# Side-chain swaps in a minibinder against a core-binding domain protein

The target is a core-binding (CB) domain-containing protein from Pseudomonadota.

Target sequence: MDSLSPRPRLRDQFRAVIRVNHYSIRTEKSYWYWIRYFIRFNKLRHPLELGPAEVNTFLSWLATDRQVAAATQNLALNAIVFLYSRVLEQPLGDIGDTIRVNAGIAYAHRSHEHY

Starting minibinder: DDDDDDYDEVLFFPLELMVKYGFSKKDNKELLKLMKKIKNTDDDDERFDLILELWELFFELKKKKKKKQ

The predicted pose of the binder on its target:
């Protein structure tokens, strides 16, 4: 019964967690911007319905279609990783091992083959 | 002729899920109340928050139903 009531909105959960980790308000606003953008890119599906494939698609789209700088793409990645690992407590797990697009634009198929 | 209304698809899934999972009348009333609030909200930021809240309510009702099965 009480577990239903104490669960605040995602935005409020994010705010509480990021403040406990002593991030600046500038970082708070920046991370929330990228979290909202990621969710809107995925047609307003809740992040718990999304996973590493959706994260990879979004980051690749930023690099190829929006042509953002590598630092901007890394900021978006950091925001999304923070969301899943710290706020939702459902770490993506494999995302860090499968995508490394720090300098790269258009490194489609990162990577490991499968065969 | 054309469906210019993208929000109809977002709001369609709760109706389908209400039928599929057979939530209680009380729980369905909560879902419908939130869906009506989403449709009546003009502010995109508020609508964003409400849609995520709708998903979270659905997850809770699904978990509750699964527990009884």
């Amino acid at each position: 019964m009480d577990s239903l009531s104490p669960r605040p909105r995602l935005r409020d959960q994010f705010r509480a967690v990021i403040r406990v980790n002593h991030y600046s308000i500038r970082t708070e606003k920046s991370y929330w911007y990228w979290i909202r953008y990621f969710i809107r890119f995925n047609k307003l599906r809740h992040p718990l319905e999304l996973g590493p494939a959706e994260v990879n698609t979004f980051l690749s789209w930023l690099a190829t279609d929006r042509q953002v700088a590598a630092a901007t793409q890394n900021l978006a990645l950091n925001a999304i990783v923070f969301l899943y690992s710290r706020v939702l407590e459902q770490p993506l797990g494999d995302i860090g091992d499968t995508i490394r697009v720090n300098a790269g634009i258009a490194y489609a198929h990162r990577s490991h083959e499968h065969y | 002729d054309d469906d210019d209304d993208d929000y109809d698809e977002v709001l369609f899934f709760p109706l389908e899920l209400m039928v599929k999972y057979g939530f209680s009348k009380k729980d369905n009333k909560e879902l419908l109340k939130l869906m009506k609030k989403i449709k009546n909200t003009d502010d995109d930021d508020e609508r964003f928050d409400l849609i995520l809240e709708l998903w979270e309510l659905f997850f809770e009702l699904k978990k509750k139903k699964k527990k009884k099965q």

Every structure and every effect on binding here is a computer model's prediction, not a measurement.

1. The first variant makes the swaps D44Y/D45E/F59S in binder helix 3. D44 grazes target R40, D45 forms a salt bridge with target R36, and F59 rests against target H46, L48 and E49. Carrying these swaps, the binder is predicted to interact far more weakly than the starting design, which remains the template for further changes. The model cannot place the variant reliably. Trading a large ring for a small polar serine is a plausible cause, but the other swaps may contribute.

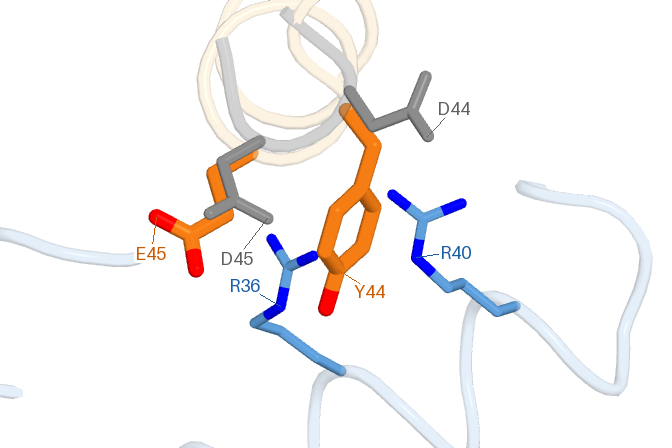
D44Y/D45E laid onto the starting design's pose near target R36 and R40, with old side chains gray, new ones orange and target residues blue. The close-ups each come from a single predicted structure, whose polar contacts are dashed; some don't hold up in repeat predictions, and the text doesn't count them.

2. F59L changes only the ring that lies against target H46, L48 and E49. In this variant, predicted recognition of the target is poorer, and the template keeps F59. No dependable bound arrangement emerges. Leucine is also hydrophobic, so the position seems to need the size or flat face of phenylalanine as well.

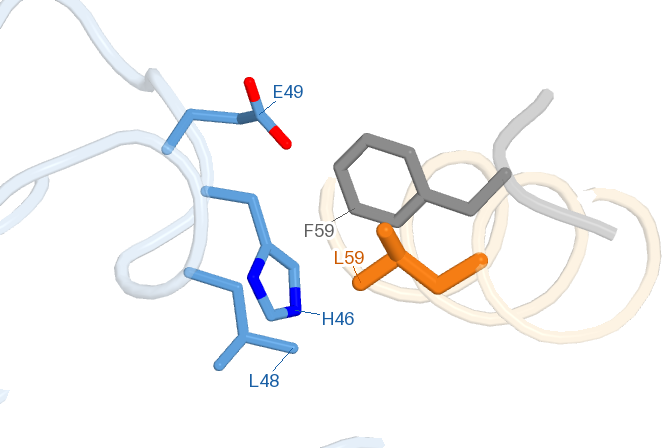
F59L beside target H46, L48 and E49.

3. F48W/L50M/F59L combines that swap with two more in helix 3. F48 nestles among target W32, R36, I39, R40 and L44, while L50 only brushes target R9. In the model, the combination leaves the binder much worse at binding, and it is dropped. Its placement on the target is uncertain. F59L is already unfavorable alone, and the bulkier tryptophan may crowd the site that F48 fills.

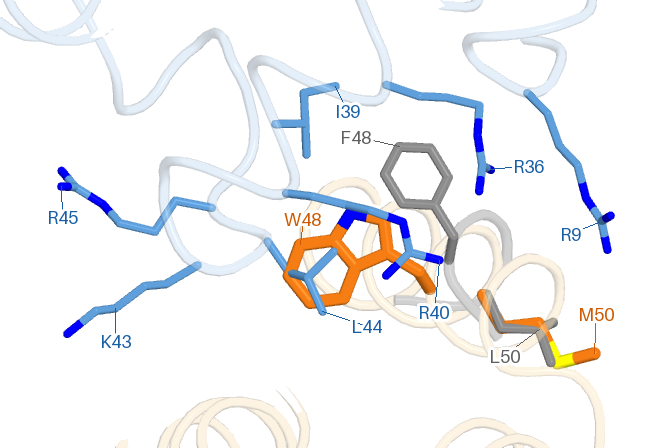
F48W/L50M laid onto the template's pose, with target R9, R36, I39, R40 and L44.

4. D3E/V10A/F12N alters binder helix 1, where V10 skims target K43, and D3 and F12 have no lasting contact with the target. When these swaps are applied, binding is expected to strengthen, and the variant becomes the template. A10 now sits against target L44, E3 just reaches target R40, and N12 makes no steady contact. In helix 3, binder E60 gains a salt bridge with target R7. The smaller alanine may let helix 1 settle closer, although no swap is tested alone.

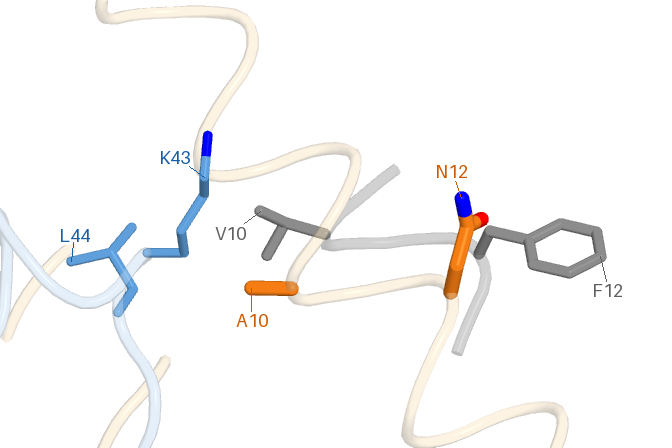
V10A/F12N with target K43 and L44.

5. E60Y replaces the helix 3 glutamate that pairs with target R7. Swap it in and the design ends up a stronger predicted binder, so Y60 is carried forward. The tyrosine lies along target L4, S5 and P6 and hydrogen bonds to the L4 backbone. Binder E56 gains a hydrogen bond to target Q13 and loses its packing against target H46. A ring that covers this loop and anchors to its backbone appears to be worth more than the salt bridge.

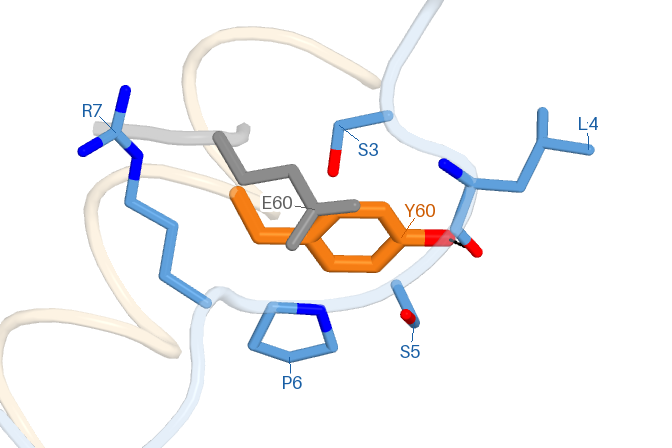
E60Y beside the target loop from S3 to R7.

6. L52K/E56Q/F59R changes three helix 3 residues around target H46. L52 also touches target L10 and I39, and F59 touches target L48 and E49. E56 leans on target R7 and hydrogen bonds to target Q13 and H46. Placed in the template, the swaps shift computed binding very unfavorably and are discarded. The model finds no convincing complex. Two new positive charges and one lost negative charge probably suit this arginine-rich surface poorly, especially with lysine in a hydrophobic spot.

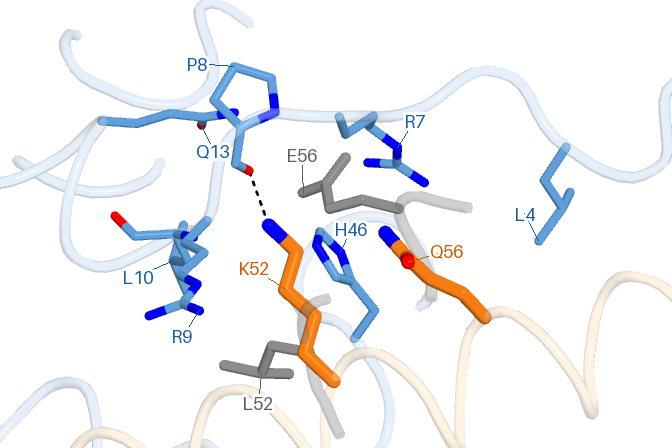
L52K/E56Q with target R7, L10, Q13 and H46.

7. L50V/F59L shrinks both L50, on the fringe of target R9, and F59, which spans target H46, L48 and E49. With this pair, the binder's modelled interaction is far weaker than the template's. V50 stays marginal, while L59 keeps target L48 and E49 but no longer reaches H46. Binder E56 regains packing against target H46 but loses its bond to Q13, and binder Y60 slips off target P6. Given variant 2, the missing ring is the likelier cause.

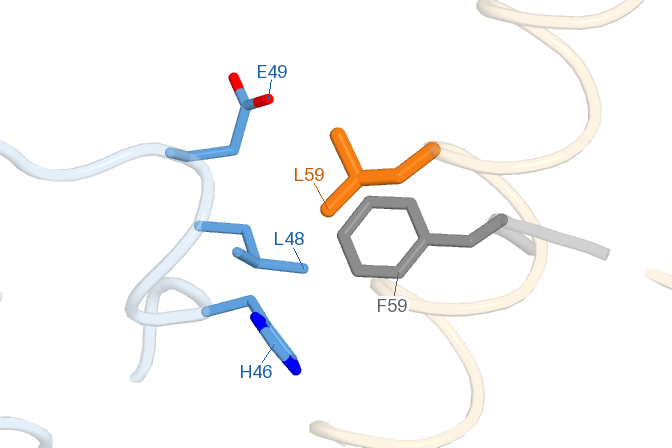
F59L with target H46, L48 and E49.

8. F48Y/I51V adds a hydroxyl to the ring seated among target W32, R36, I39, R40 and L44, and shortens a helix 3 neighbor that also touches target L44. Predicted recognition is much poorer in this variant, and neither swap is kept. There is no trustworthy pose to inspect. The hydroxyl may be hard to bury, and valine may leave a gap, but the effects cannot be separated.

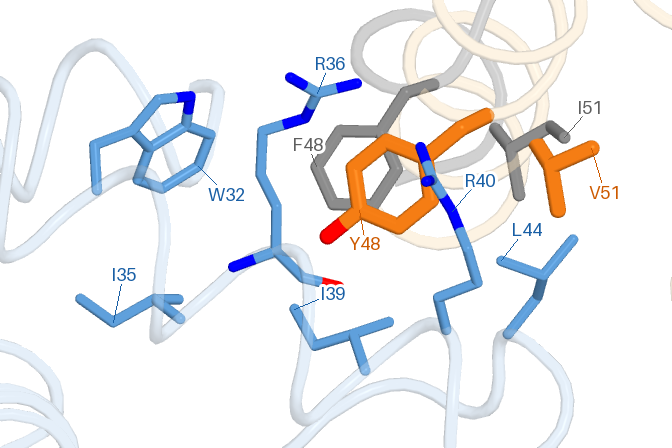
F48Y/I51V among target W32, R36, I39, R40 and L44.

9. L34I/D44I/F59I introduces three isoleucines. L34, in helix 2, has no regular target partner. D44 forms salt bridges with target R36 and R40 in the current template, and F59 covers target H46, L48 and E49. In the model, these swaps appear to leave the binder far worse at binding. I34 stays out of contact, I44 merely grazes target R36, and I59 misses target H46, while binder Y60 loses target P6. The pattern resembles that of L59, suggesting that aliphatic side chains cannot replace the ring, though the lost salt bridges may matter too.

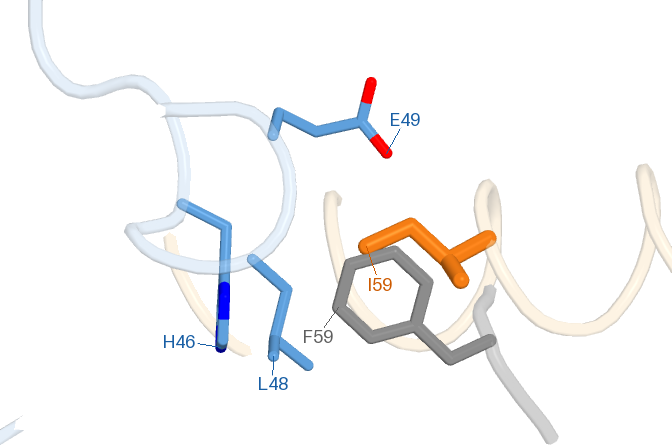
F59I with target H46, L48 and E49.

10. D5K/F13Y returns to helix 1, where D5 has no stable target contact and F13 lightly touches target R45. With both applied, the modelled interaction strengthens, and the pair joins the template. Y13 now rests against target R45, while K5 still has no partner. Tyrosine often lies well against arginine, which makes it the more likely contributor, although the swaps are only tested together.

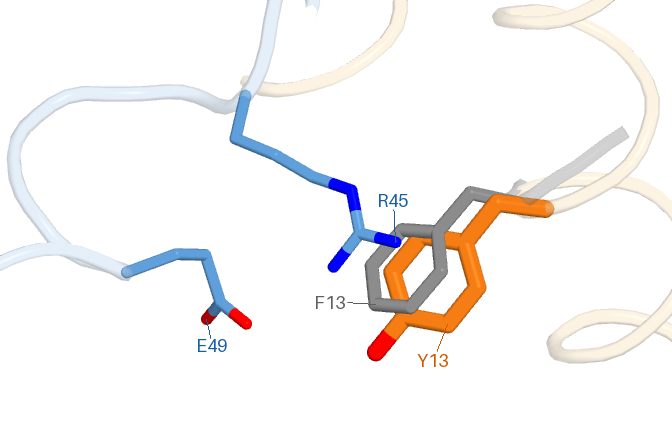
F13Y near target R45 and E49.

11. V19K/L61I/K64R changes one position in helix 1 and two in helix 3, none in steady contact with the target. Swap these in and predicted binding ends up stronger, giving a new template. The new side chains do not engage the target either, and binder W55 loses its packing against target R45 and E49. The contacts do not explain this gain.

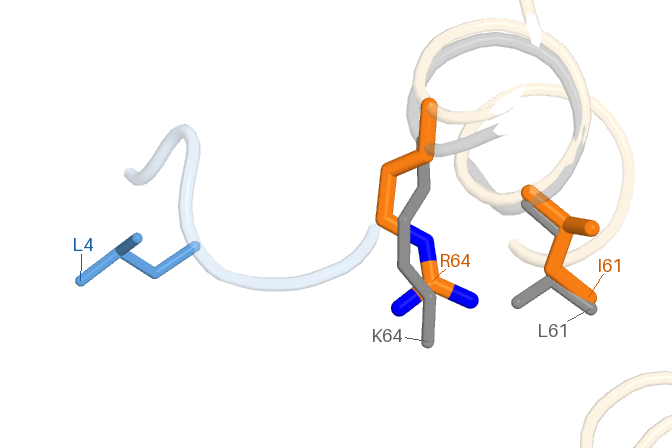
L61I/K64R with target L4.

12. A10W/L52F/F59H enlarges A10, which meets target L44, and L52, which fits against target L10, I39 and H46. It also puts a smaller, more polar ring over target H46, L48 and E49. In the template, this set moves predicted binding sharply in the unfavorable direction and is rejected. The model settles on no clear binding mode. Crowding at positions 10 and 52 and poorer coverage at 59 are all possible causes.

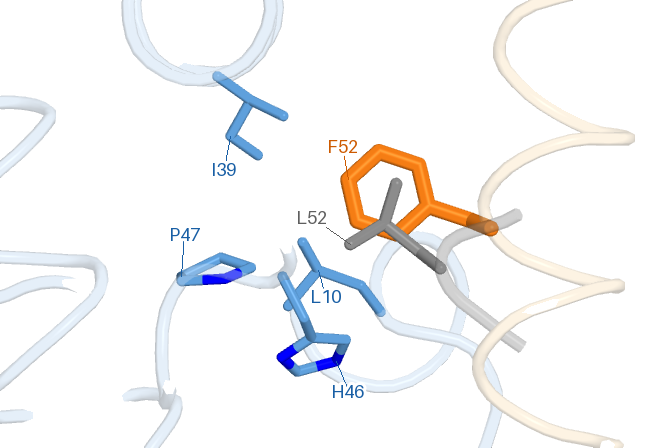
L52F with target L10, I39, H46 and P47.

13. D6S/D49S/Y60F removes two negative charges and a hydroxyl. D6 in helix 1 brushes target L44, and D49 in helix 3 lies against target R9 and R11, forming a salt bridge with R11. Y60 holds the target loop from L4 to P6. Carrying these swaps, the binder has a far weaker computed interaction than the template. S6 remains peripheral, S49 keeps only target R9, and F60 gives up its hold, just skimming target R7. Binder E56 and F59 lose target Q13 and L48, respectively. The tyrosine hydroxyl may be what positions the ring, though the lost salt bridge could also count.

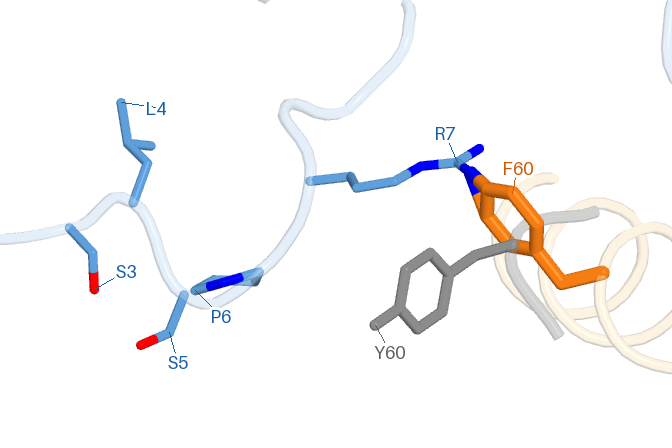
Y60F beside the target loop from S3 to R7.

14. F48M puts a flexible chain in place of the ring surrounded by target W32, R36, I39, R40 and L44. In this variant, recognition is predicted to be much poorer, so F48 stays. Methionine retains target R36, R40 and L44 but loses W32 and I39, and a new salt bridge from binder D45 to target R40 does not compensate. This single swap suggests that the site needs the breadth of the phenyl ring.

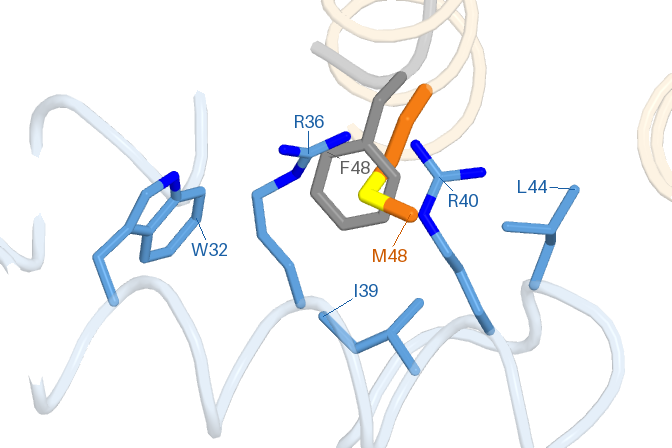
F48M among target W32, R36, I39, R40 and L44.

15. D49N/L57W neutralizes the aspartate that touches target R9 and pairs with target R11, and enlarges a helix 3 leucine lying against target P6. In the model, the pair leaves the binder worse at binding and is set aside. N49 has only glancing contact with target R9, R11 and W32, while W57 still meets P6. Binder D45 takes up a salt bridge with target R11, and binder W55 regains target R45 and E49. A decline despite those gains hints that the charge at 49 matters, though W57 may share the cost.

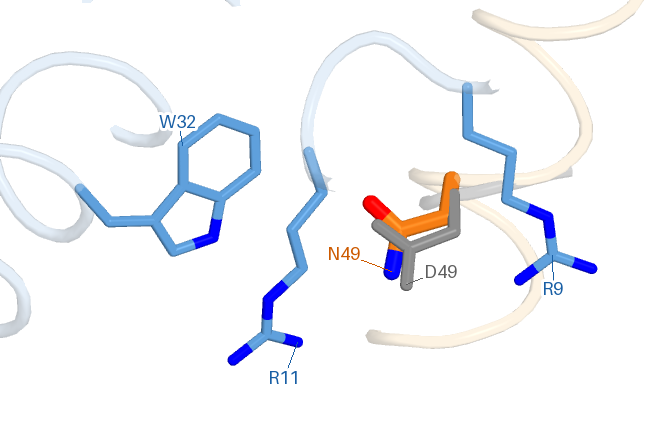
D49N with target R9, R11 and W32.

16. D6L replaces the helix 1 aspartate at the edge of target L44. When it is applied, contact with the target is expected to strengthen, and the variant becomes the template. L6 sits against target L44, and binder E3 and E56 gain salt bridges with target R40 and R7, respectively. Binder Y7 loses a hydrogen bond to target R40, and binder D44 loses its bridges to target R36 and R40. Giving the target's leucine a nonpolar neighbor probably helps outweigh these losses.

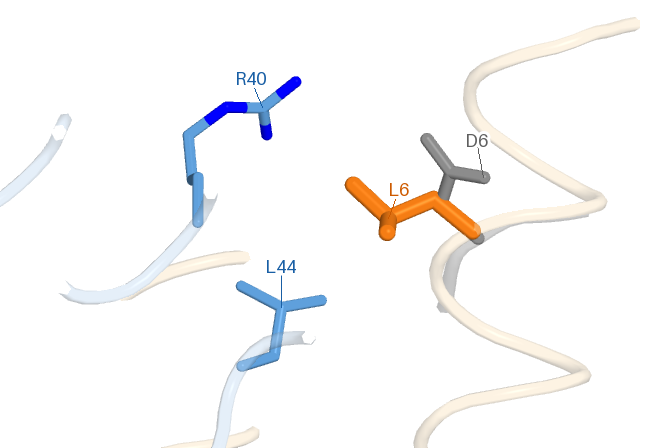
D6L with target R40 and L44.

17. E56S shortens the glutamate that lies along target R7, pairs with its charge, and hydrogen bonds to target Q13 and H46. Swap it in and the result is a weaker predicted binder, so E56 is retained. Serine scarcely reaches target R7 and H46. Binder Y60 also loses target S5 and P6, although binder D49 gains a salt bridge with target R9. Glutamate's length and charge seem necessary to tie its partners together.

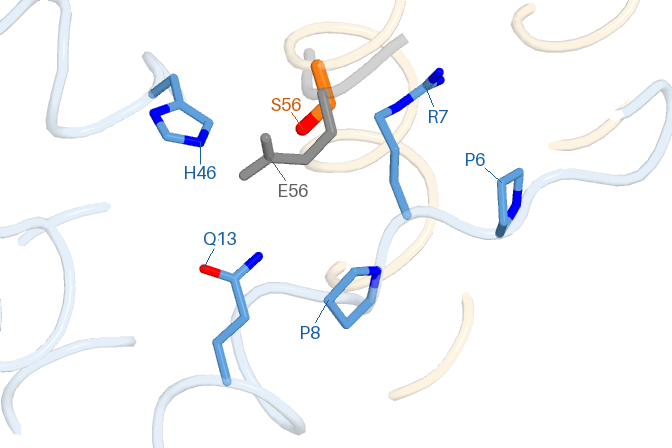
E56S with target P6, R7, Q13 and H46.

18. Y13H/E46Y/Y60A alters three separate contacts: Y13 against target R45, the salt bridge from E46 in helix 3 to target R9, and Y60 along target L4, S5 and P6. Placed in the template, the swaps shift modelled binding strongly for the worse and are not kept. The bound position is too uncertain to interpret. Alanine cannot cover the loop as tyrosine does, but the other swaps may also be costly.

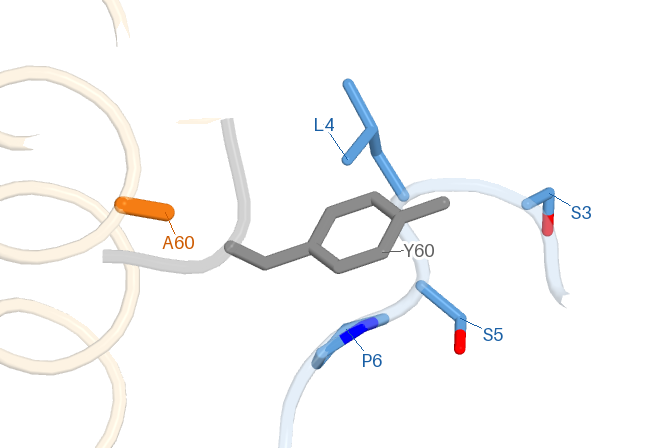
Y60A beside target S3, L4, S5 and P6.

19. E56S/Y60E changes the glutamate linking target R7, Q13 and H46, along with the tyrosine on target L4, S5 and P6. Carrying both swaps, the binder is predicted to interact far more weakly than the template. S56 only grazes target H46, and E60 returns to a salt bridge with target R7 in place of the tyrosine's contacts. Binder D49 gains a bridge to target R9 but loses packing against R11. The drop exceeds that of E56S alone, agreeing with variant 5 that tyrosine suits position 60 better than glutamate.

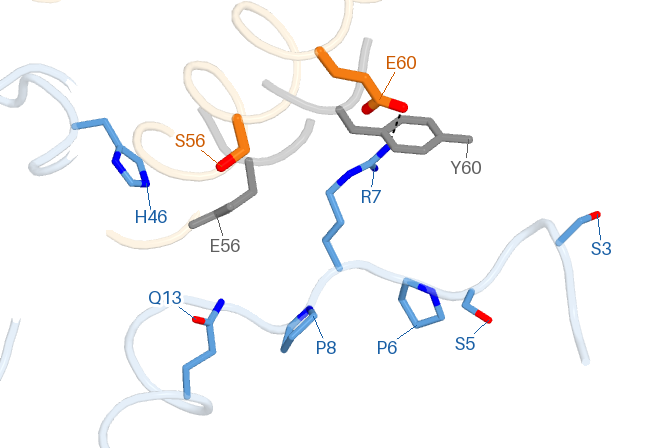
E56S/Y60E with target S5, P6, R7, Q13 and H46.

The best design overall is variant 16, which carries D3E/D5K/D6L/V10A/F12N/F13Y/V19K/E60Y/L61I/K64R. It is predicted to bind far better than the starting design, and its interface is modelled with confidence.

Final sequence: DDEDKLYDEALNYPLELMKKYGFSKKDNKELLKLMKKIKNTDDDDERFDLILELWELFFYIKKRKKKKQ

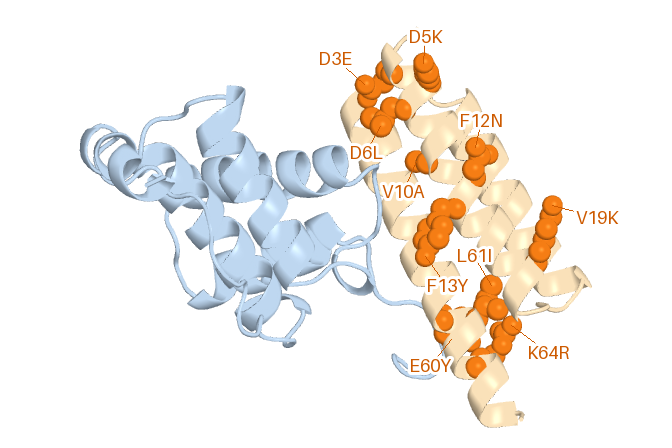
The whole final complex, with the target pale blue, the binder pale orange and side chains that differ from the start as orange spheres.

For this target, the predictions favor a hydrophobic core on binder helix 3. The clearest preferences are phenylalanine at 48, reaching target W32 and I39, and phenylalanine at 59, covering target H46, L48 and E49. Tyrosine at 60 extends the interface onto the target loop from L4 to P6 and bonds to its backbone. Binder I51, L52 and W55 complete the core, with W55 hydrogen bonding to the backbone of target L44, though none of these three is varied alone.

Around that core, the predictions favor acidic side chains facing the target's arginines. Binder E56 has the most direct support, reaching target R7, Q13 and H46. Binder E3 pairs with target R40, D45 with target R36, E46 and E53 with target R9, and D49 with target R11. On binder helix 1, the favored arrangement gathers L6, Y7 and a small A10 around target L44 and lays Y13 against target R45.

The predictions argue against replacing the rings at 48 and 59 with nonaromatic side chains, shortening E56, or giving up Y60. They also disfavor charge or extra bulk at 52, larger or more polar rings at 48, and a neutral residue at 49, although that evidence comes only from combined swaps.